The site on this cysteine-rich CPCC domain-containing protein from Myxococcales posed a mixed chemical problem. A helical face rich in alanine and valine, broken by histidines, lay beside a loop crowded with aspartates. A binder had to cover small nonpolar side chains without leaving nearby polar groups stranded. All structures and outcomes here were computed, and none was measured in an experiment.

Target sequence: MARRRRTYQREHREDDRRSPEETALLREHAERRRAFEDALEASNTLHGKELCPCCGLPTLTSRGDYETCVVCLWEDAGGEGDPRRVAPPNYVSLERARIAVAAHLRAYEAVHGGLLRGGVDPLVRAIKRFEGRLSRAEAALDRDDFAANLAQILSA

Starting nanobody, numbered sequentially rather than by an antibody scheme: QVQLVESGGGLVQAGGSLRLSCAASGFTSRIRYAYWYRQAPGKEREWVAAIDLGTGYSRYADSVKGRFTISRDNAKNTVYLQMNSLKPEDTAVYYCNVFAILARGEYEDYWGQGTQVTVSA

Co-folded model of the target and the binder:
């Protein structure tokens, strides 16, 4: 008698049904990431930045080093191959996190305008200034409101 | 339970004014952004105005700039849309939408049931 059986340690995957709205938010994530990728490639400045796999913004210095994104607080363990897997360090799937962050970014941009409106170079400089303020304890990350982190970045 | 209730719609002659209200109740979360949308018969729902409830910064669709004003009363948990110089083209069901922040990046995105605005020639 053959049956599919998980090991005693249960693999966890989220429900793969998505609403039309969630599908739209994942498309927006991909579009934003591509736009930032293109902008960084076109820049004459060596930024030293990599895109966060969760928010698509140029907030990381390298991939796979457990660096925390200063906008969405995603801890980057490097892998993107199974976006529905729930595992350490984030304990939320990459897909669910991308949906949530894309919703925050859409809501922010609907009020304040697009993040690339002024080009990628000023944004990267603003991120680096904010990182400096964080290292000096002159700012703190908001773990709940990702747009508050953006507001701090853009006001610095 | 969470509710958004729009009110203030009605029938008005062109050139007239209406003030829409969106009263939020039952929220345990922080409402961060609010929006007005409208949908005319046979058309797609379109964005009209947005407000950042923390700062008061507001933005408007080109078709309503200078005529409509979005505002808030945070003590009453209510968002308003003042509509002046109304045109027949403003005839639509107007919807309130709010974006609320929960812990750890979780969010709520709620819609009201809508209020009818009819502008006669």
């Amino acid at each position: 008698m053959a049956r599919r059986r998980r090991t005693y340690q249960r693999e966890h995957r989220e429900d793969d049904r998505r609403s039309p709205e969630e599908t739209a938010l994942l498309r927006e994530h991909a579009e934003r990431r591509r736009a930032f990728e293109d902008a960084l490639e076109a820049s004459n400045t060596l930024h030293g930045k990599e895109l966060c796999p969760c928010c698509g913004l140029p907030t990381l210095t390298s991939r796979g080093d457990y660096e925390t994104c200063v906008v969405c607080l995603w801890e980057d363990a490097g892998g993107e191959g199974d976006p529905r897997r729930v595992a350490p360090p984030n304990y939320v799937s990459l897909e669910r996190a991308r949906i949530a962050v894309a919703a925050h970014l859409r809501a922010y941009e609907a009020v304040h305008g697009g993040l690339l409106r002024g080009g990628v170079d000023p944004l990267v400089r603003a991120i680096k200034r904010f990182e400096g303020r964080l290292s000096r304890a002159e700012a703190a990350l908001d773990r709940d409101d990702f747009a508050a982190n953006l507001a701090q970045i853009l006001s610095a | 339970q969470v509710q958004l209730v729009e009110s203030g719609g009605g029938l008005v002659q062109a050139g007239g004014s209406l003030r829409l209200s969106c009263a939020a109740s039952g929220f345990t979360s922080r409402i961060r952004y609010a929006y007005w949308y409208r949908q005319a018969p046979g058309k797609e729902r379109e964005w009209v105005a947005a407000i950042d409830l923390g700062t008061g910064y507001s933005r408007y669709a080109d078709s309503v700039k200078g005529r409509f004003t979005i505002s808030r009363d945070n003590a009453k948990n209510t968002v308003y849309l003042q509509m002046n110089s109304l045109k027949p083209e403003d005839t639509a069901v107007y919807y309130c939408n709010v974006f609320a922040i929960l812990a750890r990046g979780e969010y709520e995105d709620y819609w009201g049931q809508g209020t009818q605005v009819t502008v006669s020639a």

At the start, binder Y33, Y35, A50 and Y57 surrounded target V111, while binder F99 and Y107 lay along the same helix near target A103. Binder R32 formed a salt bridge with target D145. This design was the first lead, and every change below was made in the binder.

## Variant 1: position 109

D109→F gave stronger predicted binding than the starting design. In CDR3, the aspartate had sat close to target E21, pairing two negative charges. The phenylalanine only grazed E21, so the gain probably came from relieving repulsion more than from new packing. This variant became the current lead.

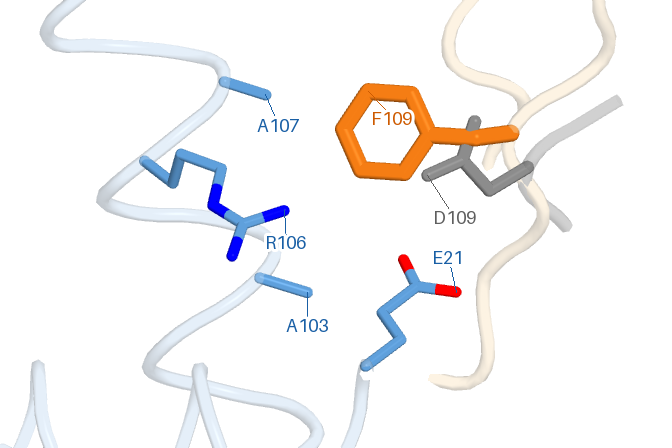
D109→F near target E21, A103, R106 and A107, with the old side chain gray, the new one orange and target residues blue. In every panel, a dashed line is a polar contact in that particular model; some don't hold up in repeat predictions, and the text doesn't count them.

## Variant 2: position 107

Y107→H likely made the nanobody a much looser binder than the current lead. This CDR3 tyrosine had rested against target I99, A100 and A103. Histidine kept the alanines but traded I99 for target H104. A smaller, more polar ring was presumably a poor cover for this nonpolar patch, and the change was dropped.

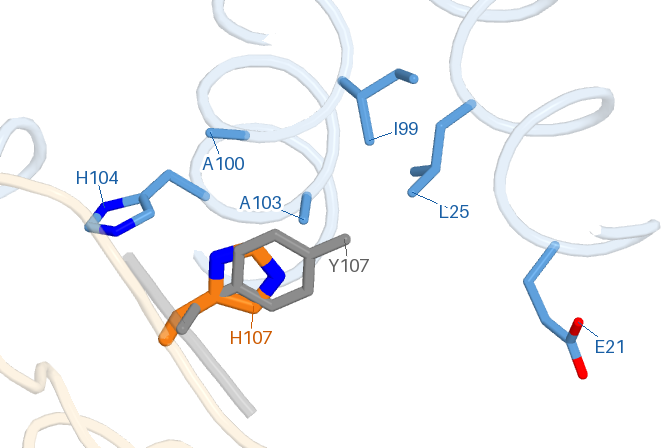
Y107→H with target I99, A100, A103 and H104.

## Variant 3: positions 52, 101, 102 and 109

With D52→S, I101→P, L102→P and F109→D, the predicted association was far weaker than in the current lead. The complex could not be modelled reliably. In the lead, binder D52 in CDR2 had hydrogen-bonded to target H112, binder I101 had leaned on target H104, D144 and D145, and binder L102 had brushed D144. Adjacent prolines may have distorted CDR3, and position 109 regained its negative charge, but no single change could be blamed. The set was discarded.

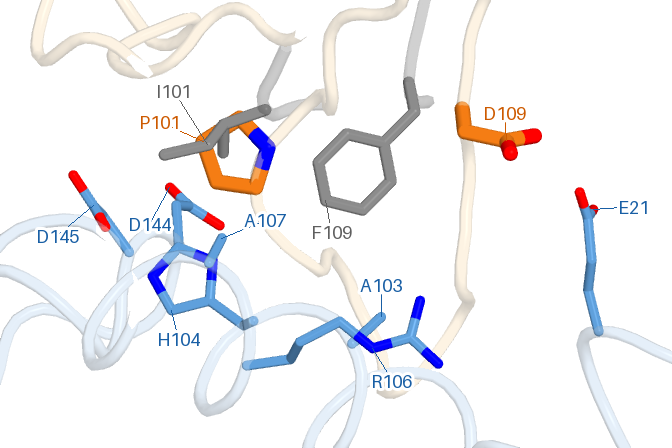
I101→P and F109→D with target E21, H104, D144 and D145.

## Variant 4: position 57

Y57→H rendered the binder neither more nor less potent in predicted binding. Histidine met target V111 and H112 just as the CDR2 tyrosine had, although binder R59 lost its hydrogen bond to the V111 backbone. Either ring seemed adequate here, and the current lead kept its tyrosine.

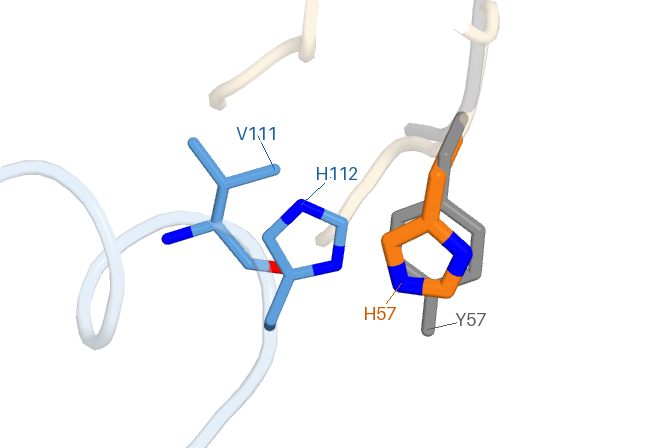
Y57→H beside target V111 and H112.

## Variant 5: position 101

I101→T was predicted to reduce affinity. Isoleucine had fitted against target H104, D144 and D145, whereas threonine only skimmed H104 and D145. The backbone hydrogen bond between binder G105 and target D144 also disappeared. Despite its polar neighbours, this CDR3 position apparently needed nonpolar bulk, perhaps to brace the loop. The isoleucine stayed.

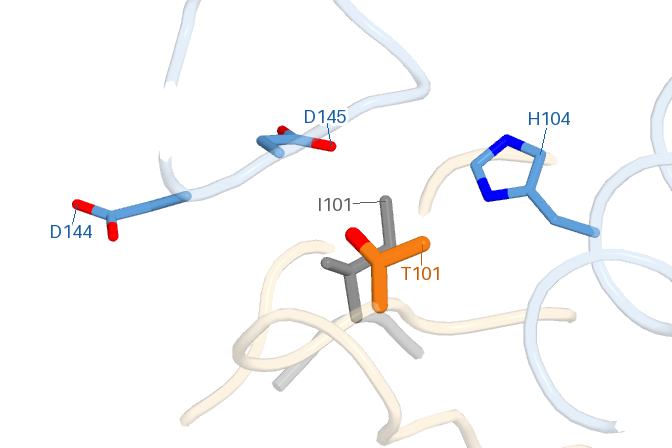
I101→T with target H104, D144 and D145.

## Variant 6: positions 57, 59, 101 and 103

Y57→L, R59→H, I101→K and A103→R together gave much weaker computed binding than the current lead. No dependable binding mode emerged. Besides replacing the ring at 57 and the isoleucine at 101, the set removed the CDR2 arginine that had hydrogen-bonded to the backbone of target A110 and V111. Binder A103 had made only glancing contact with target D144. Adding positive charge near the acidic loop might have looked attractive, but it did not rescue this combination, which was set aside.

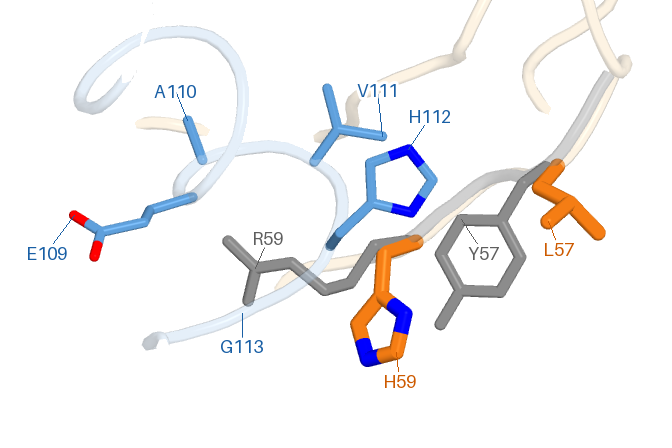
R59→H and Y57→L, laid onto the earlier design's pose, with target A110, V111 and H112.

## Variant 7: position 35

Y35→L likely made the nanobody a looser binder. The CDR1 tyrosine had hydrogen-bonded to the backbone of target A107 and covered target A110 and V111. Leucine, shorter and without a hydroxyl, retained only a faint contact with A110. Binder R59 found new contacts with target E109, A110 and G113, while binder D52 lost its packing against target H112. The rearrangement apparently could not replace the tyrosine's reach and hydrogen bond, so Y35 remained.

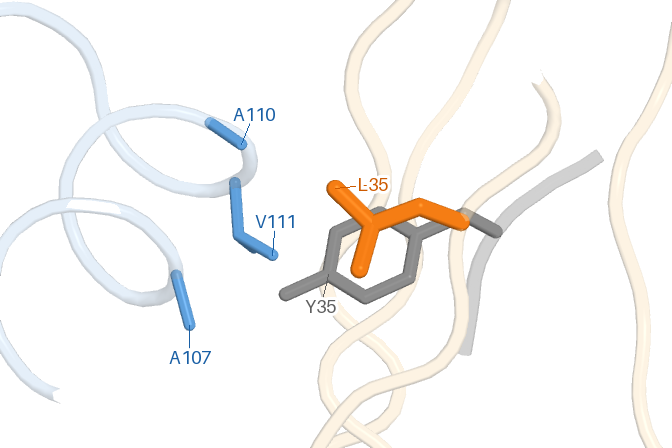
Y35→L with target A107, A110 and V111.

## Variant 8: position 107

In the Y107→L variant, the modelled interaction was far weaker than in the current lead. Its placement on the target was too uncertain to assign contacts. Taken with the histidine result, this suggested that target I99, A100 and A103 needed a broad, largely nonpolar ring, and that hydrophobicity alone was insufficient. The lead was unchanged.

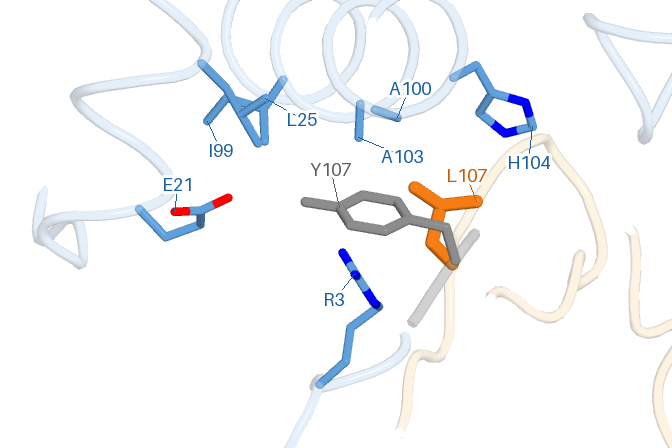
Y107→L near target I99, A100, A103 and H104.

## Variant 9: positions 59, 105 and 109

R59→M, G105→S and F109→V rendered the binder much less potent in predicted binding. The complex had no trustworthy arrangement. Methionine could not reproduce the arginine's hydrogen bonds to target A110 and V111. Serine may have disturbed CDR3 where the glycine backbone had bonded to target H104 and D144, and valine replaced a ring that had hardly reached target E21. These effects could not be separated, and none of the changes was kept.

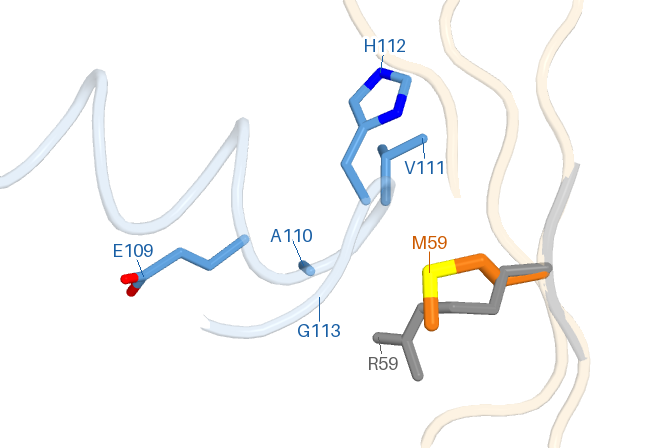
R59→M, laid onto the earlier design's pose, near target A110 and V111.

## Variant 10: positions 33, 104 and 107

Y33→F, R104→E and Y107→F were together predicted to enhance affinity. In CDR1, binder F33 kept the tyrosine's contacts with target A107, Y108 and V111 and added A147. Binder F107 still covered target I99, A100 and A103, so the hydroxyl there seemed dispensable. Position 104 kept its hydrogen bond to target D144 despite the charge reversal, because that bond used the binder's backbone. The added nonpolar contact was a plausible source of the gain, though no change was tested alone. All three entered the current lead.

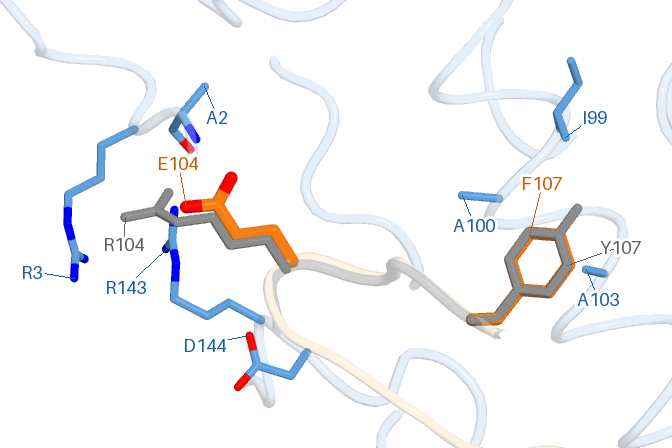
Y107→F and R104→E with target I99, A100, A103, R143 and D144.

## Variant 11: position 99

F99→Y gave far weaker predicted binding than the current lead. This CDR3 phenylalanine had lain against target A103, H104 and A107, but tyrosine kept only A107. Binder F107 also lost touch with target I99. There was probably no room or partner for the extra hydroxyl, which may have displaced the ring and its neighbour. Phenylalanine was retained.

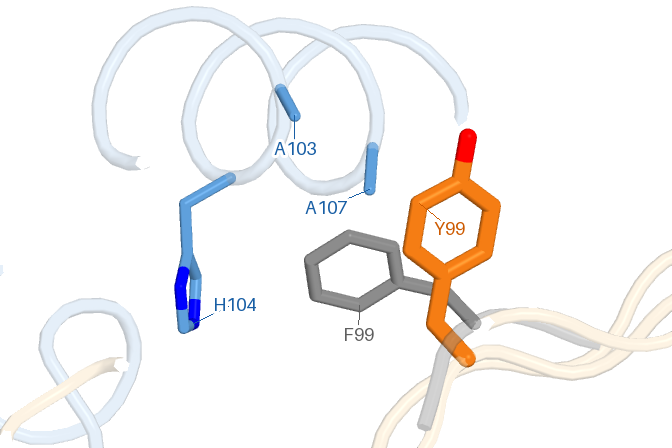
F99→Y with target A103, H104 and A107.

## Variant 12: positions 50, 104, 105 and 107

A50→I, E104→R, G105→F and F107→Y likely made the nanobody a tighter binder. Position 105 gave up glycine's backbone hydrogen bonds to target H104 and D144, and its new ring settled among target W74, V92, A97, A100, V101 and F146. In CDR2, isoleucine reached target A110 as well as V111. The restored binder R104 kept the backbone bond and lay against target D144 and F146, though near the like charge of R143. Binder Y107 made the same contacts as phenylalanine had.

The binder also shifted on the target. Its R30 gained a salt bridge with target D142, and its R32 reached target A147 and A148. Binder Y35 lost its bond to target A107, and both Y35 and Y57 came away from target V111. Filling the hydrophobic pocket was an appealing explanation, but the gain belonged to the whole set, which became the current lead.

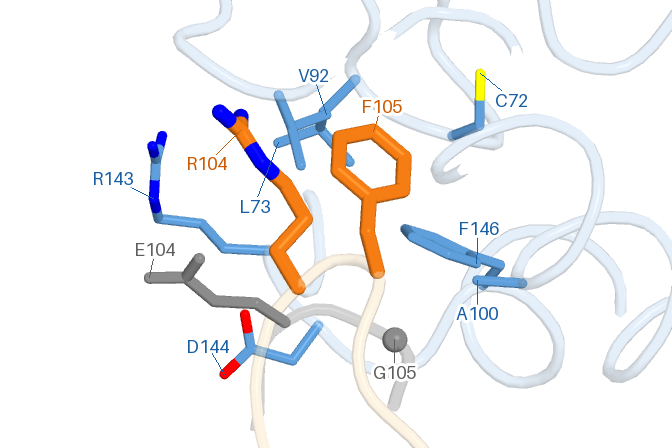
G105→F and E104→R with target V92, A100, R143, D144 and F146.

## Variant 13: position 104

In the R104→S variant, predicted binding was about as strong as in the current lead. Serine gave up the packing against target D144 and F146 but removed the positive charge near target R143. It kept the backbone bond to D144 and added hydrogen bonds to D144 and the R143 backbone. Gains and losses apparently balanced, and arginine stayed.

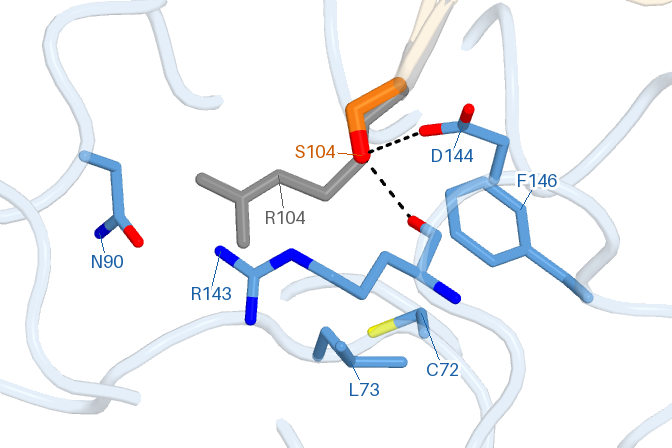
R104→S beside target R143, D144 and F146.

## Variant 14: positions 30, 52 and 108

R30→N, D52→Y and E108→S rendered the binder far less potent in modelled binding. Asparagine lost the CDR1 salt bridge to target D142. Tyrosine at 52 touched target V111, H112 and A147 but lacked the aspartate's hydrogen bond to H112. Binder R32 also left target A147 and A148, and binder T55 left H112. Position 108 had no lasting contact with either side chain. Added bulk seemed a poor exchange for paired polar groups, and the set was rejected.

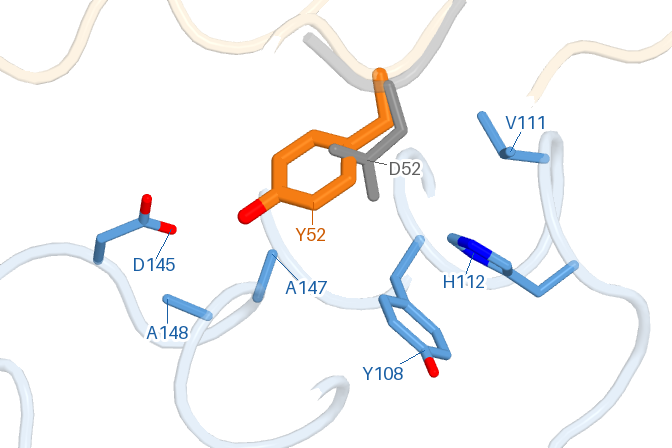
D52→Y with target V111, H112 and A147.

## Variant 15: positions 50, 102, 104 and 109

I50→A, L102→P, R104→P and F109→D were together predicted to reduce affinity. Alanine no longer reached target A110. Proline at 104, which has no backbone NH, lost the hydrogen bond to target D144 and made only light contacts. Positions 102 and 109 did not steadily engage the target before or after, so contacts could not explain any effect they had. Binder Y35 regained its bond to target A107, but binder R32, D52 and T55 each lost some packing. The current lead stood.

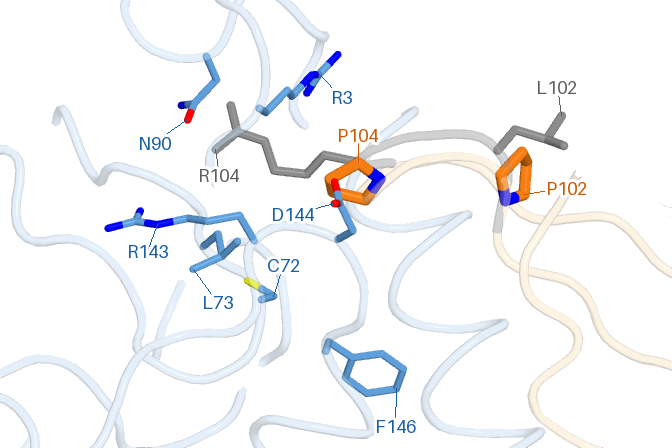
R104→P and L102→P with target R143, D144 and F146.

## Variant 16: positions 52, 59, 104 and 105

D52→E, R59→G, R104→E and F105→A gave much weaker computed binding than the current lead. Where this binder would sit was unclear. The set lengthened the partner of target H112, removed the side chain bonded to the target A110 backbone, and took away the pocket-filling ring. Glutamate at 104 had appeared in an earlier lead, so the other changes were likelier causes, although the shifted pose left that uncertain. None was carried forward.

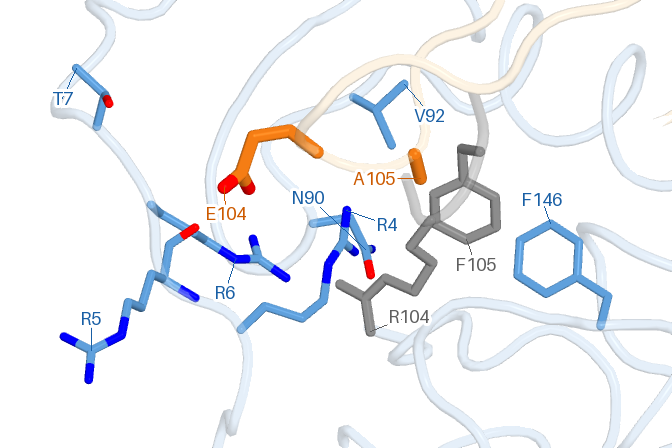
F105→A and R104→E with target V92 and F146.

## The final design and its site

Variant 12 was the best design overall. It differed from the start by Y33→F, A50→I, G105→F and D109→F, had a confidently modelled interface, and was predicted to bind far more strongly.

Final sequence: QVQLVESGGGLVQAGGSLRLSCAASGFTSRIRFAYWYRQAPGKEREWVAIIDLGTGYSRYADSVKGRFTISRDNAKNTVYLQMNSLKPEDTAVYYCNVFAILARFEYEFYWGQGTQVTVSA

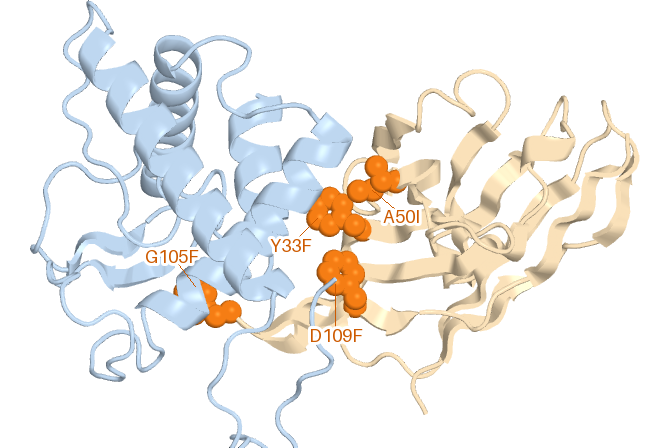
The final complex, with the target pale blue, the binder pale orange and side chains that differ from the start as orange spheres.

The predictions favored nonpolar cover along the target helix: phenylalanine at binder 99, tyrosine or phenylalanine at 107, and isoleucine at 101 reaching toward the acidic loop. They also favored designs with F105 in the pocket lined by target W74 and F146, and with F33 and I50 around target V111, although these arrived in combinations. Tyrosine was preferred to leucine at 35, at least before the pose shifted.

Around this core, the favored design paired binder R30 and R32 with target D142 and D145, binder D52 with target H112, and binder R59 with the target A110 backbone. Position 57 accepted either ring tried, and 104 tolerated varied side chains while its backbone bond to target D144 survived. The predictions argued against a negative charge near target E21, a hydroxyl on the ring at 99, histidine or leucine at 107, and threonine at 101. Combinations that put prolines into CDR3 or stripped away the polar anchors were also disfavored.